Mutating a minibinder against a bacterial metallo-beta-lactamase superfamily protein

The surface this binder covers is made mostly of loops, with a hydrophobic patch bordered by polar and charged side chains. It belongs to a bacterial protein of the metallo-beta-lactamase superfamily. All structures and binding effects described here come from computation rather than experiment.

Target sequence: MMPNIMKIKLALAAAALALSAHAAMAQSEKTGVERLYVLNCGEGTAGDISRWTPGLNEGKTMDFVDSCYLIKHSKGWFLWDTGIADSVASMPNGLAPADPKAVTWRRPKTLAGQLEQLGVKPEDVKAMAVSHTHPDHSGNVELFPQATLYVQKAEYDWPGANNEPRFKPSHPVELLSGDKDVFGDGSLTILSTPGHTPGHQSLLVKLPKTGAVVLSGDAVHFRDNWDNRRVPSMNANKEQSAASMQKISDTLDKEKAQLWINHDKAQRDSQKMAPAFYD

Starting binder, 92 residues: MVDLESKENKELFKRVKKSQVEAFKGKNDELYKIFLDSKNIKEMLDGVINFLGGDEHDFPFNLAMIKPFFKEKLYKEFAKLIVKYFKELKAQ

Backbone model:
């Protein structure tokens, strides 16, 4: 027969365990992505989309968009991509590359101005990433000198102009070699998707109402190439690119996620744009 | 393939060198040196490609940043040559 004191101690131990479990559940339920804002980070026109797949669609132009994503996580702000540089906003004819088939980029709204409209200062952004270091994605990294930049080592070590680093040495970085659960709660996961560039990455975002979304970056440029699993001819590595598209496909199936394609104008035209948001 | 030894490209080298040495003097020391020190079109193109950098996506963008230092007609001729040459280098 168990003494009354032993029954009391057992009851108190059970209550303590229950309270600890409730506290752990409450803490877990309080962490996660709360909002995702789609920002206008550029728009443009490709002069001839056969540039992506020679022999296909010769002479056909295409309007492109360029999106950044500002994410409110319970632990703080996270910025995914920075678009074409804000200085392009003051260029009357946009930024026309020397290749007439490529995209002439315009910047209708600065990144700085859109953040200001949302009441978010650059110094409030403590963490950021770019899908890759092409100018239409990394153009405003310097606006956030105190934000930790999450970047694949292969991209960070990929030299820029004059064999120089693509980022200022003083910019704080977290070097990655693969996937990263950014905040440790599974709500925001960087996916290593190399091939377009040596250290290209994509983002899995889990929103409480919207569900899971994969932000492709340039693992996919536009819907027709995704639907046909075409690897653009200008990509750094075709085999890696194909493997990365398969990884994205597997992730979409596993997570029941939507695919958001960075340059797909038709998709972006149907999306909520800041100051509206997804939750 | 571009023929860097063609009569047309040898004449283009002379015109670009004369123009861009003057345009970059006192404006950009590295580009000034590249154009001044180049002995032929290949050395000039290699020097500009190395300085501007980038992959096939980046390079036309990076080249556009130096367009203001060129007379428009000369830029169009130079840009056509260097972009084509760049693509041939990347295809190797």
């Amino acid at each position: 027969m168990m003494p009354n004191i032993m029954k009391i101690k057992l009851a108190l131990a059970a209550a303590a365990l229950a309270l600890s479990a409730h506290a752990a559940m409450a803490q877990s339920e309080k962490t996660g992505v709360e909002r995702l804002y789609v920002l206008n980070c550029g728009e443009g026109t490709a002069g001839d989309i056969s540039r992506w797949t020679p022999g296909l669609n010769e002479g056909k132009t295409m309007d492109f968009v360029d999106s950044c994503y500002l994410i409110k996580h319970s632990k703080g702000w996270f910025l995914w991509d920075t678009g074409i540089a804000d200085s392009v906003a003051s260029m009357p004819n946009g930024l026309a590359p020397a290749d007439p088939k490529a995209v002439t980029w315009r910047r209708p709204k600065t990144l700085a101005g859109q953040l200001e409209q949302l009441g978010v200062k650059p110094e409030d952004v403590k963490a950021m990433a770019v899908s890759h270091t092409h100018p239409d994605h990394s153009g405003n990294v310097e606006l956030f000198p105190q934000a930790t930049l999450y970047v694949q080592k292969a991209e960070y070590d990929w030299p820029g102009a004059n064999n120089e680093p693509r980022f200022k040495p003083s910019h704080p970085v977290e070097l990655l070699s693969g996937d990263k659960d950014v905040f440790g709660d599974g709500s925001l996961t960087i996916l290593s998707t190399p091939g377009h560039t040596p250290g290209h990455q994509s983002l899995l975002v889990k929103l409480p109402k919207t569900g899971a979304v994969v932000l492709s970056g340039d693992a996919v440029h536009f819907r027709d190439n995704w639907d046909n699993r075409r690897v653009p001819s200008m990509n750094a590595n075709k085999e890696q690119s194909a493997a990365s598209m398969q990884k994205i496909s597997d992730t979409l199936d596993k997570e029941k996620a939507q695919l958001w394609i960075n340059h797909d104008k038709a998709q972006r035209d149907s999306q909520k744009m800041a100051p509206a948001f997804y939750d | 393939m571009v023929d860097l030894e063609s009569k047309e490209n040898k004449e283009l080298f002379k015109r670009v060198k004369k123009s861009q040495v003057e345009a970059f003097k006192g404006k950009n020391d590295e580009l000034y040196k590249i154009f001044l020190d180049s002995k032929n079109i290949k050395e000039m193109l290699d020097g500009v490609i190395n300085f501007l950098g980038g992959d096939e996506h980046d390079f036309p963008f990076n080249l556009a940043m130096i367009k203001p230092f060129f007379k428009e007609k000369l830029y169009k001729e130079f840009a056509k040559l260097i972009v084509k040459y760049f693509k041939e280098l990347k295809a190797q």

Every mutation is in the binder. Each mutant is built from and compared with the current lead, initially the starting binder.

1. Problem: Phe51 makes a backbone hydrogen bond with target Asn162, while Asp55 hydrogen-bonds to target His134 and rests against Trp158. What comes of mutating phenylalanine 51 to arginine and aspartate 55 to alanine? Solution: Predicted affinity is far lower, and no reliable binding pose emerges. Alanine cannot make the aspartate's hydrogen bond, though either mutation could be responsible.

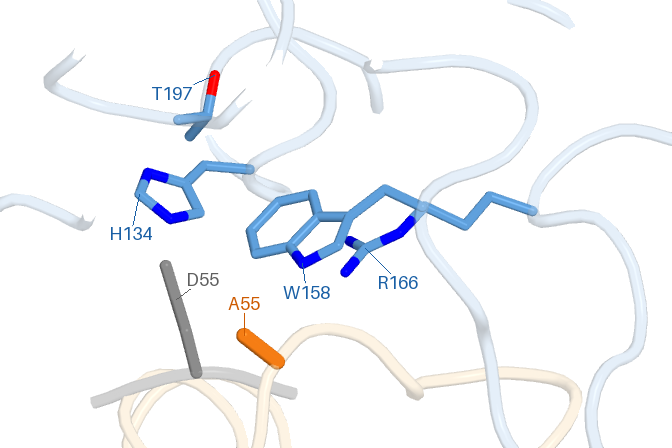
Aspartate 55 to alanine near target His134 and Trp158, with the old side chain gray, the new orange and target residues blue. These views use one predicted model apiece and draw its polar contacts as dashes; the discussion ignores those that don't recur across predictions.

2. Problem: Glu30 grazes target Asn162, and Ala64 grazes target Leu95, Ala96 and Pro97. How do glutamate 30 to leucine and alanine 64 to phenylalanine fare? Solution: The mutant is far inferior by the score and cannot be placed with confidence. The phenylalanine may crowd the target loop.

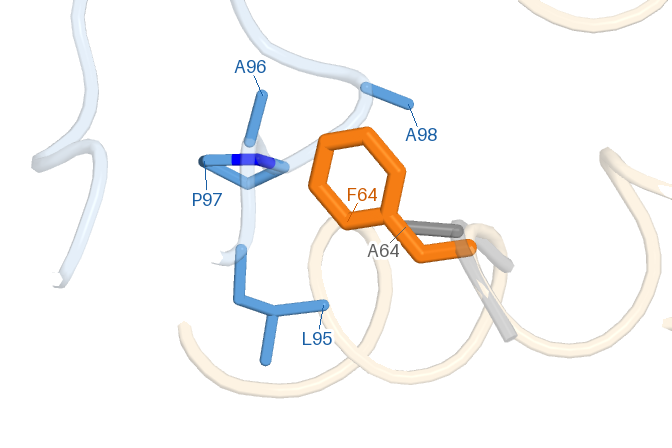
Alanine 64 to phenylalanine, laid onto the earlier pose beside target Leu95 to Ala98.

3. Problem: Pro60 lies along target Pro97 to Asp99, with a backbone hydrogen bond to Ala98. Phe61 sits among target Ile84, Leu95, Pro97, Trp105 and Pro135. What do proline 60 to glutamate and phenylalanine 61 to tyrosine do? Solution: Predicted affinity is higher, and this becomes the current lead. Tyr61 keeps most of the packing and hydrogen-bonds to target Trp105 and the Val103 backbone. Binder Ala64 and Met65 now meet target Leu95 and Met91, respectively. These gains may outweigh placing Glu60 near the similarly charged target Asp99.

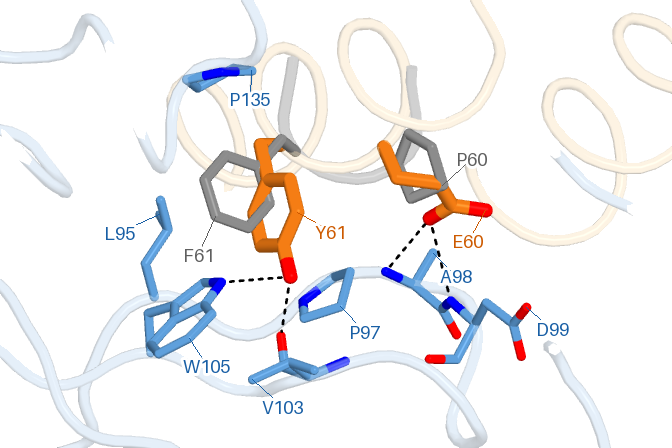
Proline 60 to glutamate and phenylalanine 61 to tyrosine, with target Asp99, Val103 and Trp105.

4. Problem: Glu30 has no steady partner, while His57 leans on target His134 and hydrogen-bonds to Asp136. What follows from glutamate 30 to lysine and histidine 57 to phenylalanine? Solution: Far superior by the score, this mutant becomes the current lead. Lys30 forms a salt bridge with target Glu164, and Phe57 nestles against target His134, His196 and Met234. Binder Glu56 pairs with target Arg51. Tyr61 trades its target Pro97 contact and both hydrogen bonds for packing against Ile84 and a bond to the Ala85 backbone. Charge pairing and broader ring packing may both contribute.

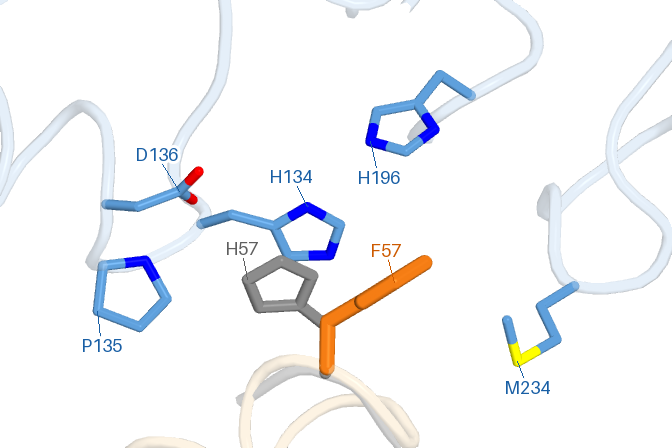
Histidine 57 to phenylalanine, with target His134, Asp136, His196 and Met234.

5. Problem: Phe51 bonds through its backbone to target Asn162, and Asp55 engages target His134 and Trp158. What about phenylalanine 51 to isoleucine with aspartate 55 to glycine? Solution: Predicted affinity is lower. Binder Ile51 and Asn50 press against target Asn162, but Gly55 holds nothing steadily. The added packing probably cannot replace the lost hydrogen bonds.

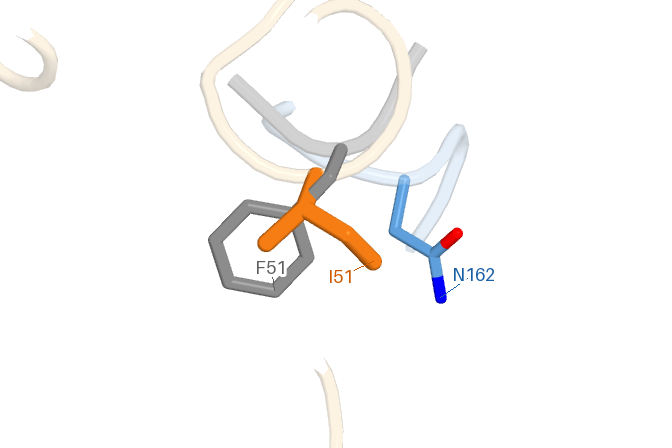
Phenylalanine 51 to isoleucine, beside target Asn162.

6. Problem: Phe57 contacts target His134, His196 and Met234, while Tyr61 occupies the hydrophobic patch and bonds to target Ala85. How do phenylalanine 57 to glutamate and tyrosine 61 to phenylalanine compare? Solution: By the score, the mutant is far inferior. In a different pose, Glu57 only brushes target Met234, and Phe61 meets target Trp105 and His134 to Asp136. A carboxylate likely suits the ring's site poorly, and Phe61 lacks the bonding hydroxyl.

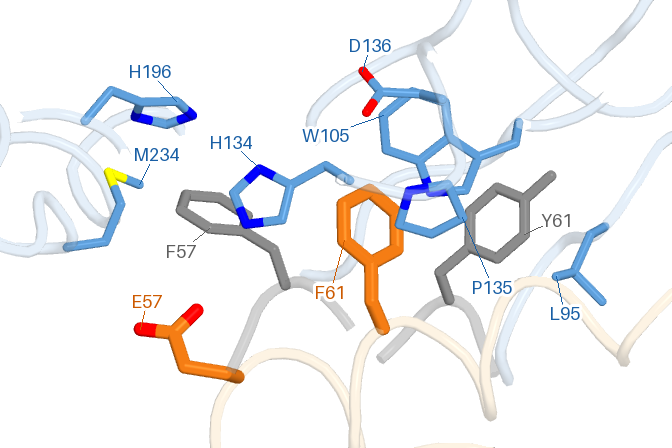
Phenylalanine 57 to glutamate and tyrosine 61 to phenylalanine, with target Trp105, His134 and Met234.

7. Problem: Leu52 skims target Ala161, and Glu60, in the current lead, forms a salt bridge with target Arg51. What results from leucine 52 to valine and glutamate 60 to histidine? Solution: Predicted affinity is much lower. The binder sits differently, with Val52 just reaching target Pro97 and His60 unpartnered. Losing the charge pair may unsettle the pose.

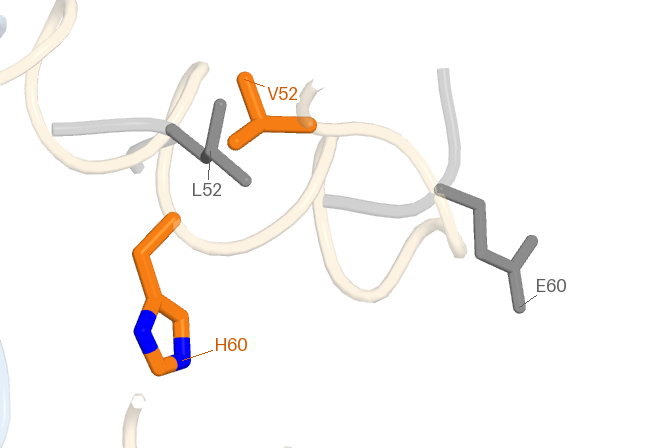
Leucine 52 to valine and glutamate 60 to histidine, with the old binder laid onto the new pose.

8. Problem: Glu60 pairs with target Arg51, and Tyr61 bonds to target Ala85. What is the effect of glutamate 60 to alanine and tyrosine 61 to phenylalanine? Solution: The result is far inferior by the score. The pose shifts, leaving Ala60 near target Ala161 and Phe61 against target Trp105 and His134 to Asp136. Binder Asn50 and Glu56 lose bonds to target Asn162 and Arg51, suggesting that the removed polar groups help align the interface.

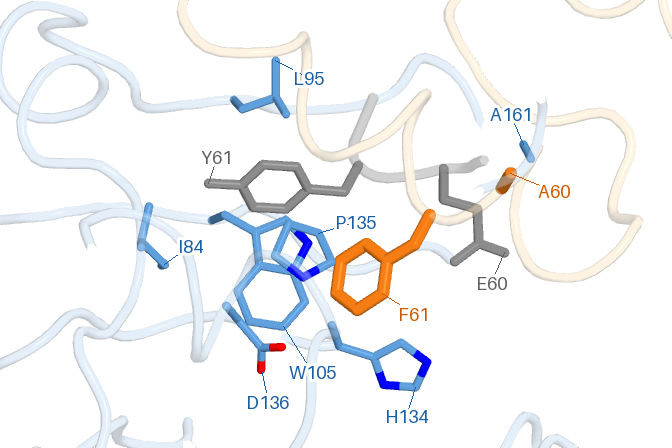
Glutamate 60 to alanine and tyrosine 61 to phenylalanine, with target Trp105, Pro135 and Ala161.

9. Problem: Gly53 lightly touches target Gly160 and Ala161, while Asp58 forms a salt bridge with target Arg166. What happens with glycine 53 to tryptophan and aspartate 58 to serine? Solution: Predicted affinity is far lower. Trp53 covers target Pro159 to Ala161 and Ser58 meets target Pro135, but the binder shifts, losing contacts with target Asn162, Arg51 and Met234. Added bulk, the missing salt bridge or both may be the cause.

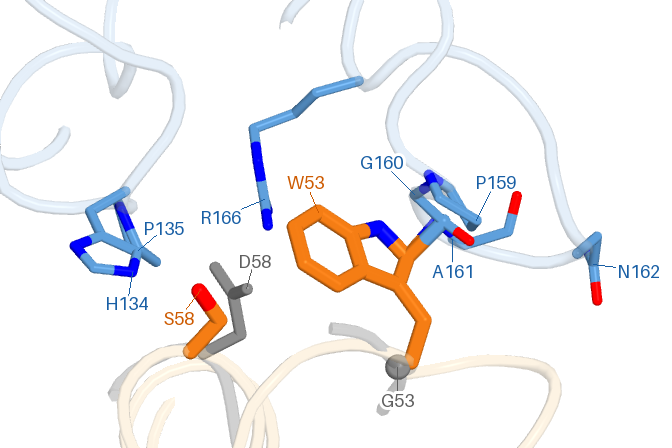
Glycine 53 to tryptophan and aspartate 58 to serine, with target Pro135, Gly160 and Arg166.

10. Problem: Lys30 pairs with target Glu164, and Glu60 with target Arg51. How do lysine 30 to histidine and glutamate 60 to lysine perform? Solution: This combination is far inferior by the score. His30 has no lasting contact, and Lys60 rests on target Ala161 in a different pose, plausibly because both salt bridges are gone.

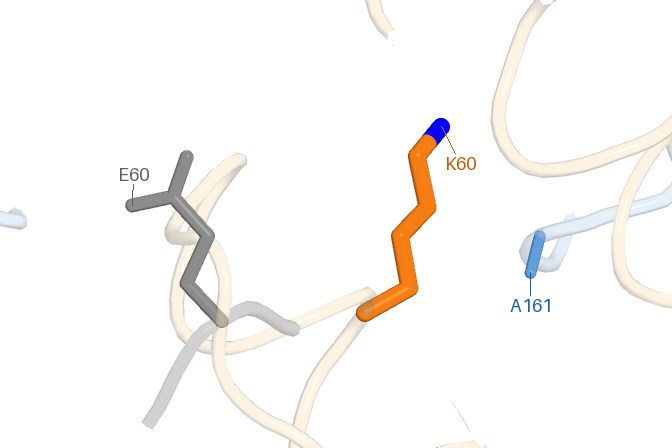
Glutamate 60 to lysine near target Ala161, with the old binder overlaid on the new pose.

11. Problem: Phe51 shares a backbone bond with target Asn162, and Ala79 grazes target Ala98. What do phenylalanine 51 to tyrosine and alanine 79 to proline bring? Solution: They give much lower predicted affinity. The binder shifts, Tyr51 meets target Ala98, and hydrogen bonds to target Asn162 and Ala85 disappear. Proline may distort the binder's fifth helix, though its effect is not isolated.

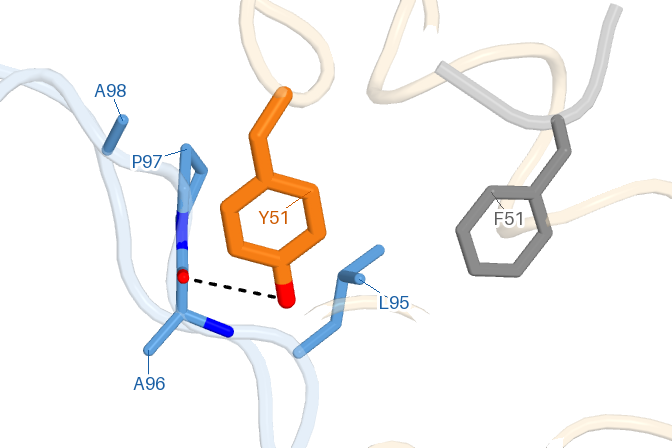
Phenylalanine 51 to tyrosine near target Leu95 to Ala98, with the old binder overlaid.

12. Problem: Lys30 bridges to target Glu164, and Gly53 skims target Gly160 and Ala161. What about lysine 30 to tyrosine with glycine 53 to lysine? Solution: The mutant is far inferior by the score. Without a dependable pose, contacts cannot explain why, although tyrosine lacks the charge for the salt bridge.

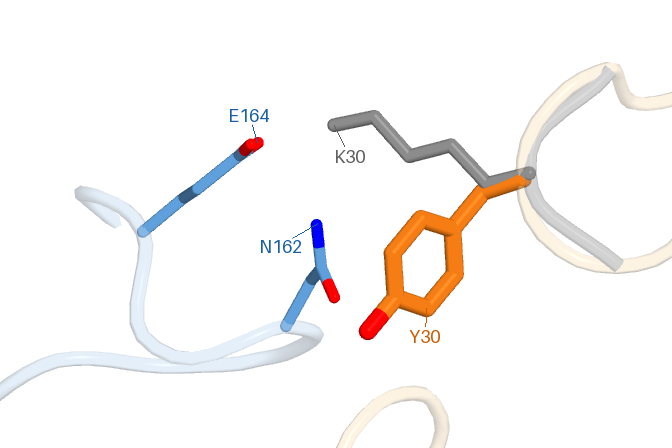
Lysine 30 to tyrosine, laid onto the earlier pose near target Asn162 and Glu164.

13. Problem: With Glu60 bound to target Arg51 and Tyr61 to target Ala85, what follows from glutamate 60 to glutamine and tyrosine 61 to phenylalanine? Solution: Predicted affinity is far lower. In a shifted pose, Gln60 brushes target Ala161, Phe61 retains target Ile84 and Pro135, and hydrogen bonds to target Asn162 and His134 vanish. Both mutations roughly preserve shape, which points to the charge, the hydroxyl or both.

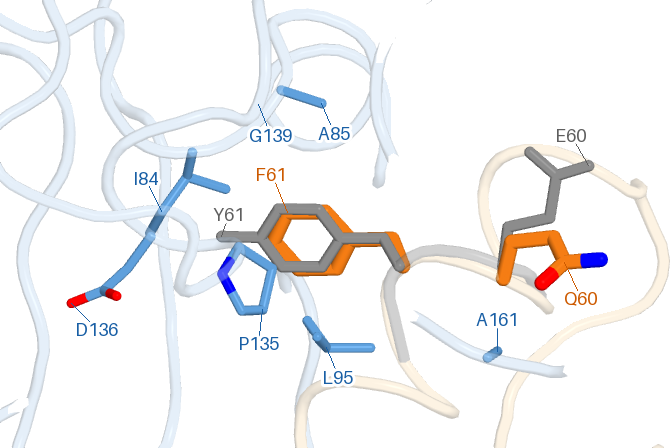
Glutamate 60 to glutamine and tyrosine 61 to phenylalanine near target Ile84, Ala85 and Ala161, with the old binder overlaid.

14. Problem: Lys30 and Glu60 pair with target Glu164 and Arg51, respectively. How do lysine 30 to glutamate and glutamate 60 to valine fare? Solution: By the score, they are far inferior. The binder docks differently, with Glu30 unpartnered and Val60 against target Ala161. Losing both charge pairs is again a likely reason.

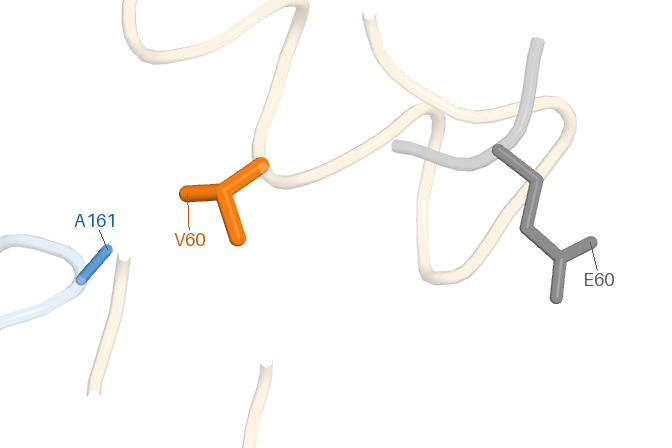
Glutamate 60 to valine near target Ala161, with the old binder overlaid.

15. Problem: Phe51 bonds to the target Asn162 backbone, and Glu60 pairs with target Arg51. What comes of phenylalanine 51 to leucine and glutamate 60 to tyrosine? Solution: Predicted affinity is much lower. In another pose, Leu51 makes a backbone bond with target Ala98, while Tyr60 finds no stable partner. A neutral ring probably cannot substitute for the carboxylate.

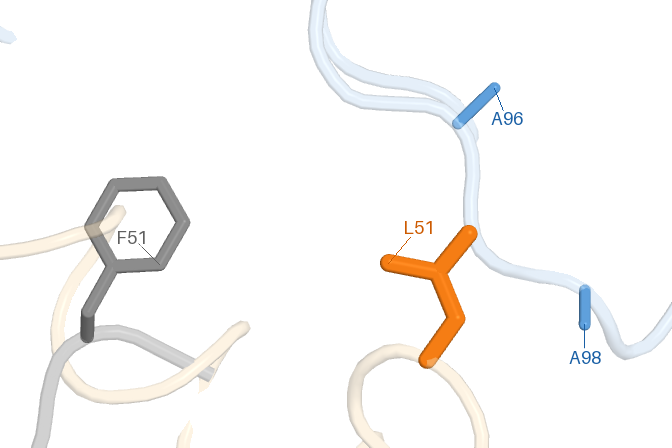
Phenylalanine 51 to leucine near target Ala96 and Ala98, with the old binder overlaid.

16. Problem: Phe51 bonds to target Asn162, and Asp55 contacts target His134 and Trp158. What do phenylalanine 51 to leucine and aspartate 55 to asparagine do? Solution: The mutant is far inferior by the score. The pose changes, with Leu51 again bonding to the target Ala98 backbone and Asn55 making no steady contact. The ring may support the binder's own shape, or the aspartate's charge may matter.

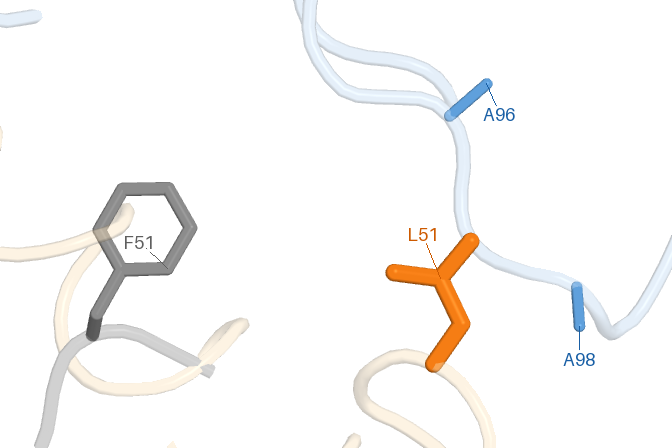
Phenylalanine 51 to leucine beside target Ala96 and Ala98, with the old binder laid onto the new pose.

The best design overall is mutant 4, with far higher predicted affinity than the start and a confidently modelled interface. It carries glutamate 30 to lysine, histidine 57 to phenylalanine, proline 60 to glutamate and phenylalanine 61 to tyrosine.

Final binder: MVDLESKENKELFKRVKKSQVEAFKGKNDKLYKIFLDSKNIKEMLDGVINFLGGDEFDFEYNLAMIKPFFKEKLYKEFAKLIVKYFKELKAQ

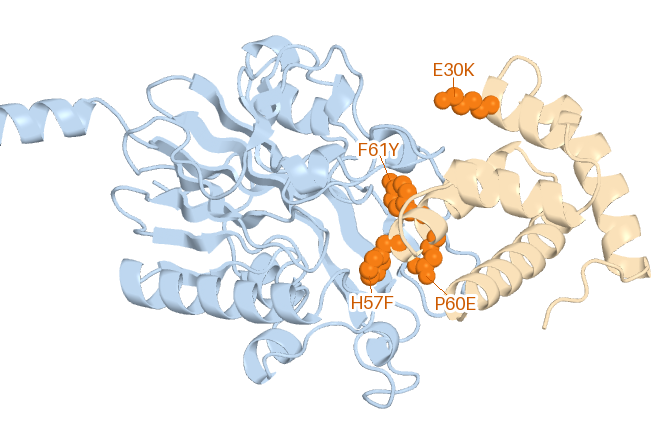
The final complex, with the target pale blue, the binder pale orange and side chains that differ from the start as orange spheres.

Because the mutations come in pairs, individual preferences remain inferences. The predictions favor an interface centred on the binder's fourth helix, with a nonpolar ring at 57 against target His134, His196 and Met234. They favor tyrosine at 61, filling the hydrophobic patch and offering a hydrogen bond, with small Ala64 and nonpolar Met65 against target Leu95.

Around that core they favor complementary charges: positive at binder 30 and 87 for target Glu164 and Asp99, and negative at 56 and 60 for target Arg51 and at 58 for target Arg166. They also favor keeping Asp55 against target His134, and Asn50 and Phe51 along target Asn162. They disfavor mutants that remove the tested charges or the Tyr61 hydroxyl, add bulk at 53 or 64, or put proline at helical position 79.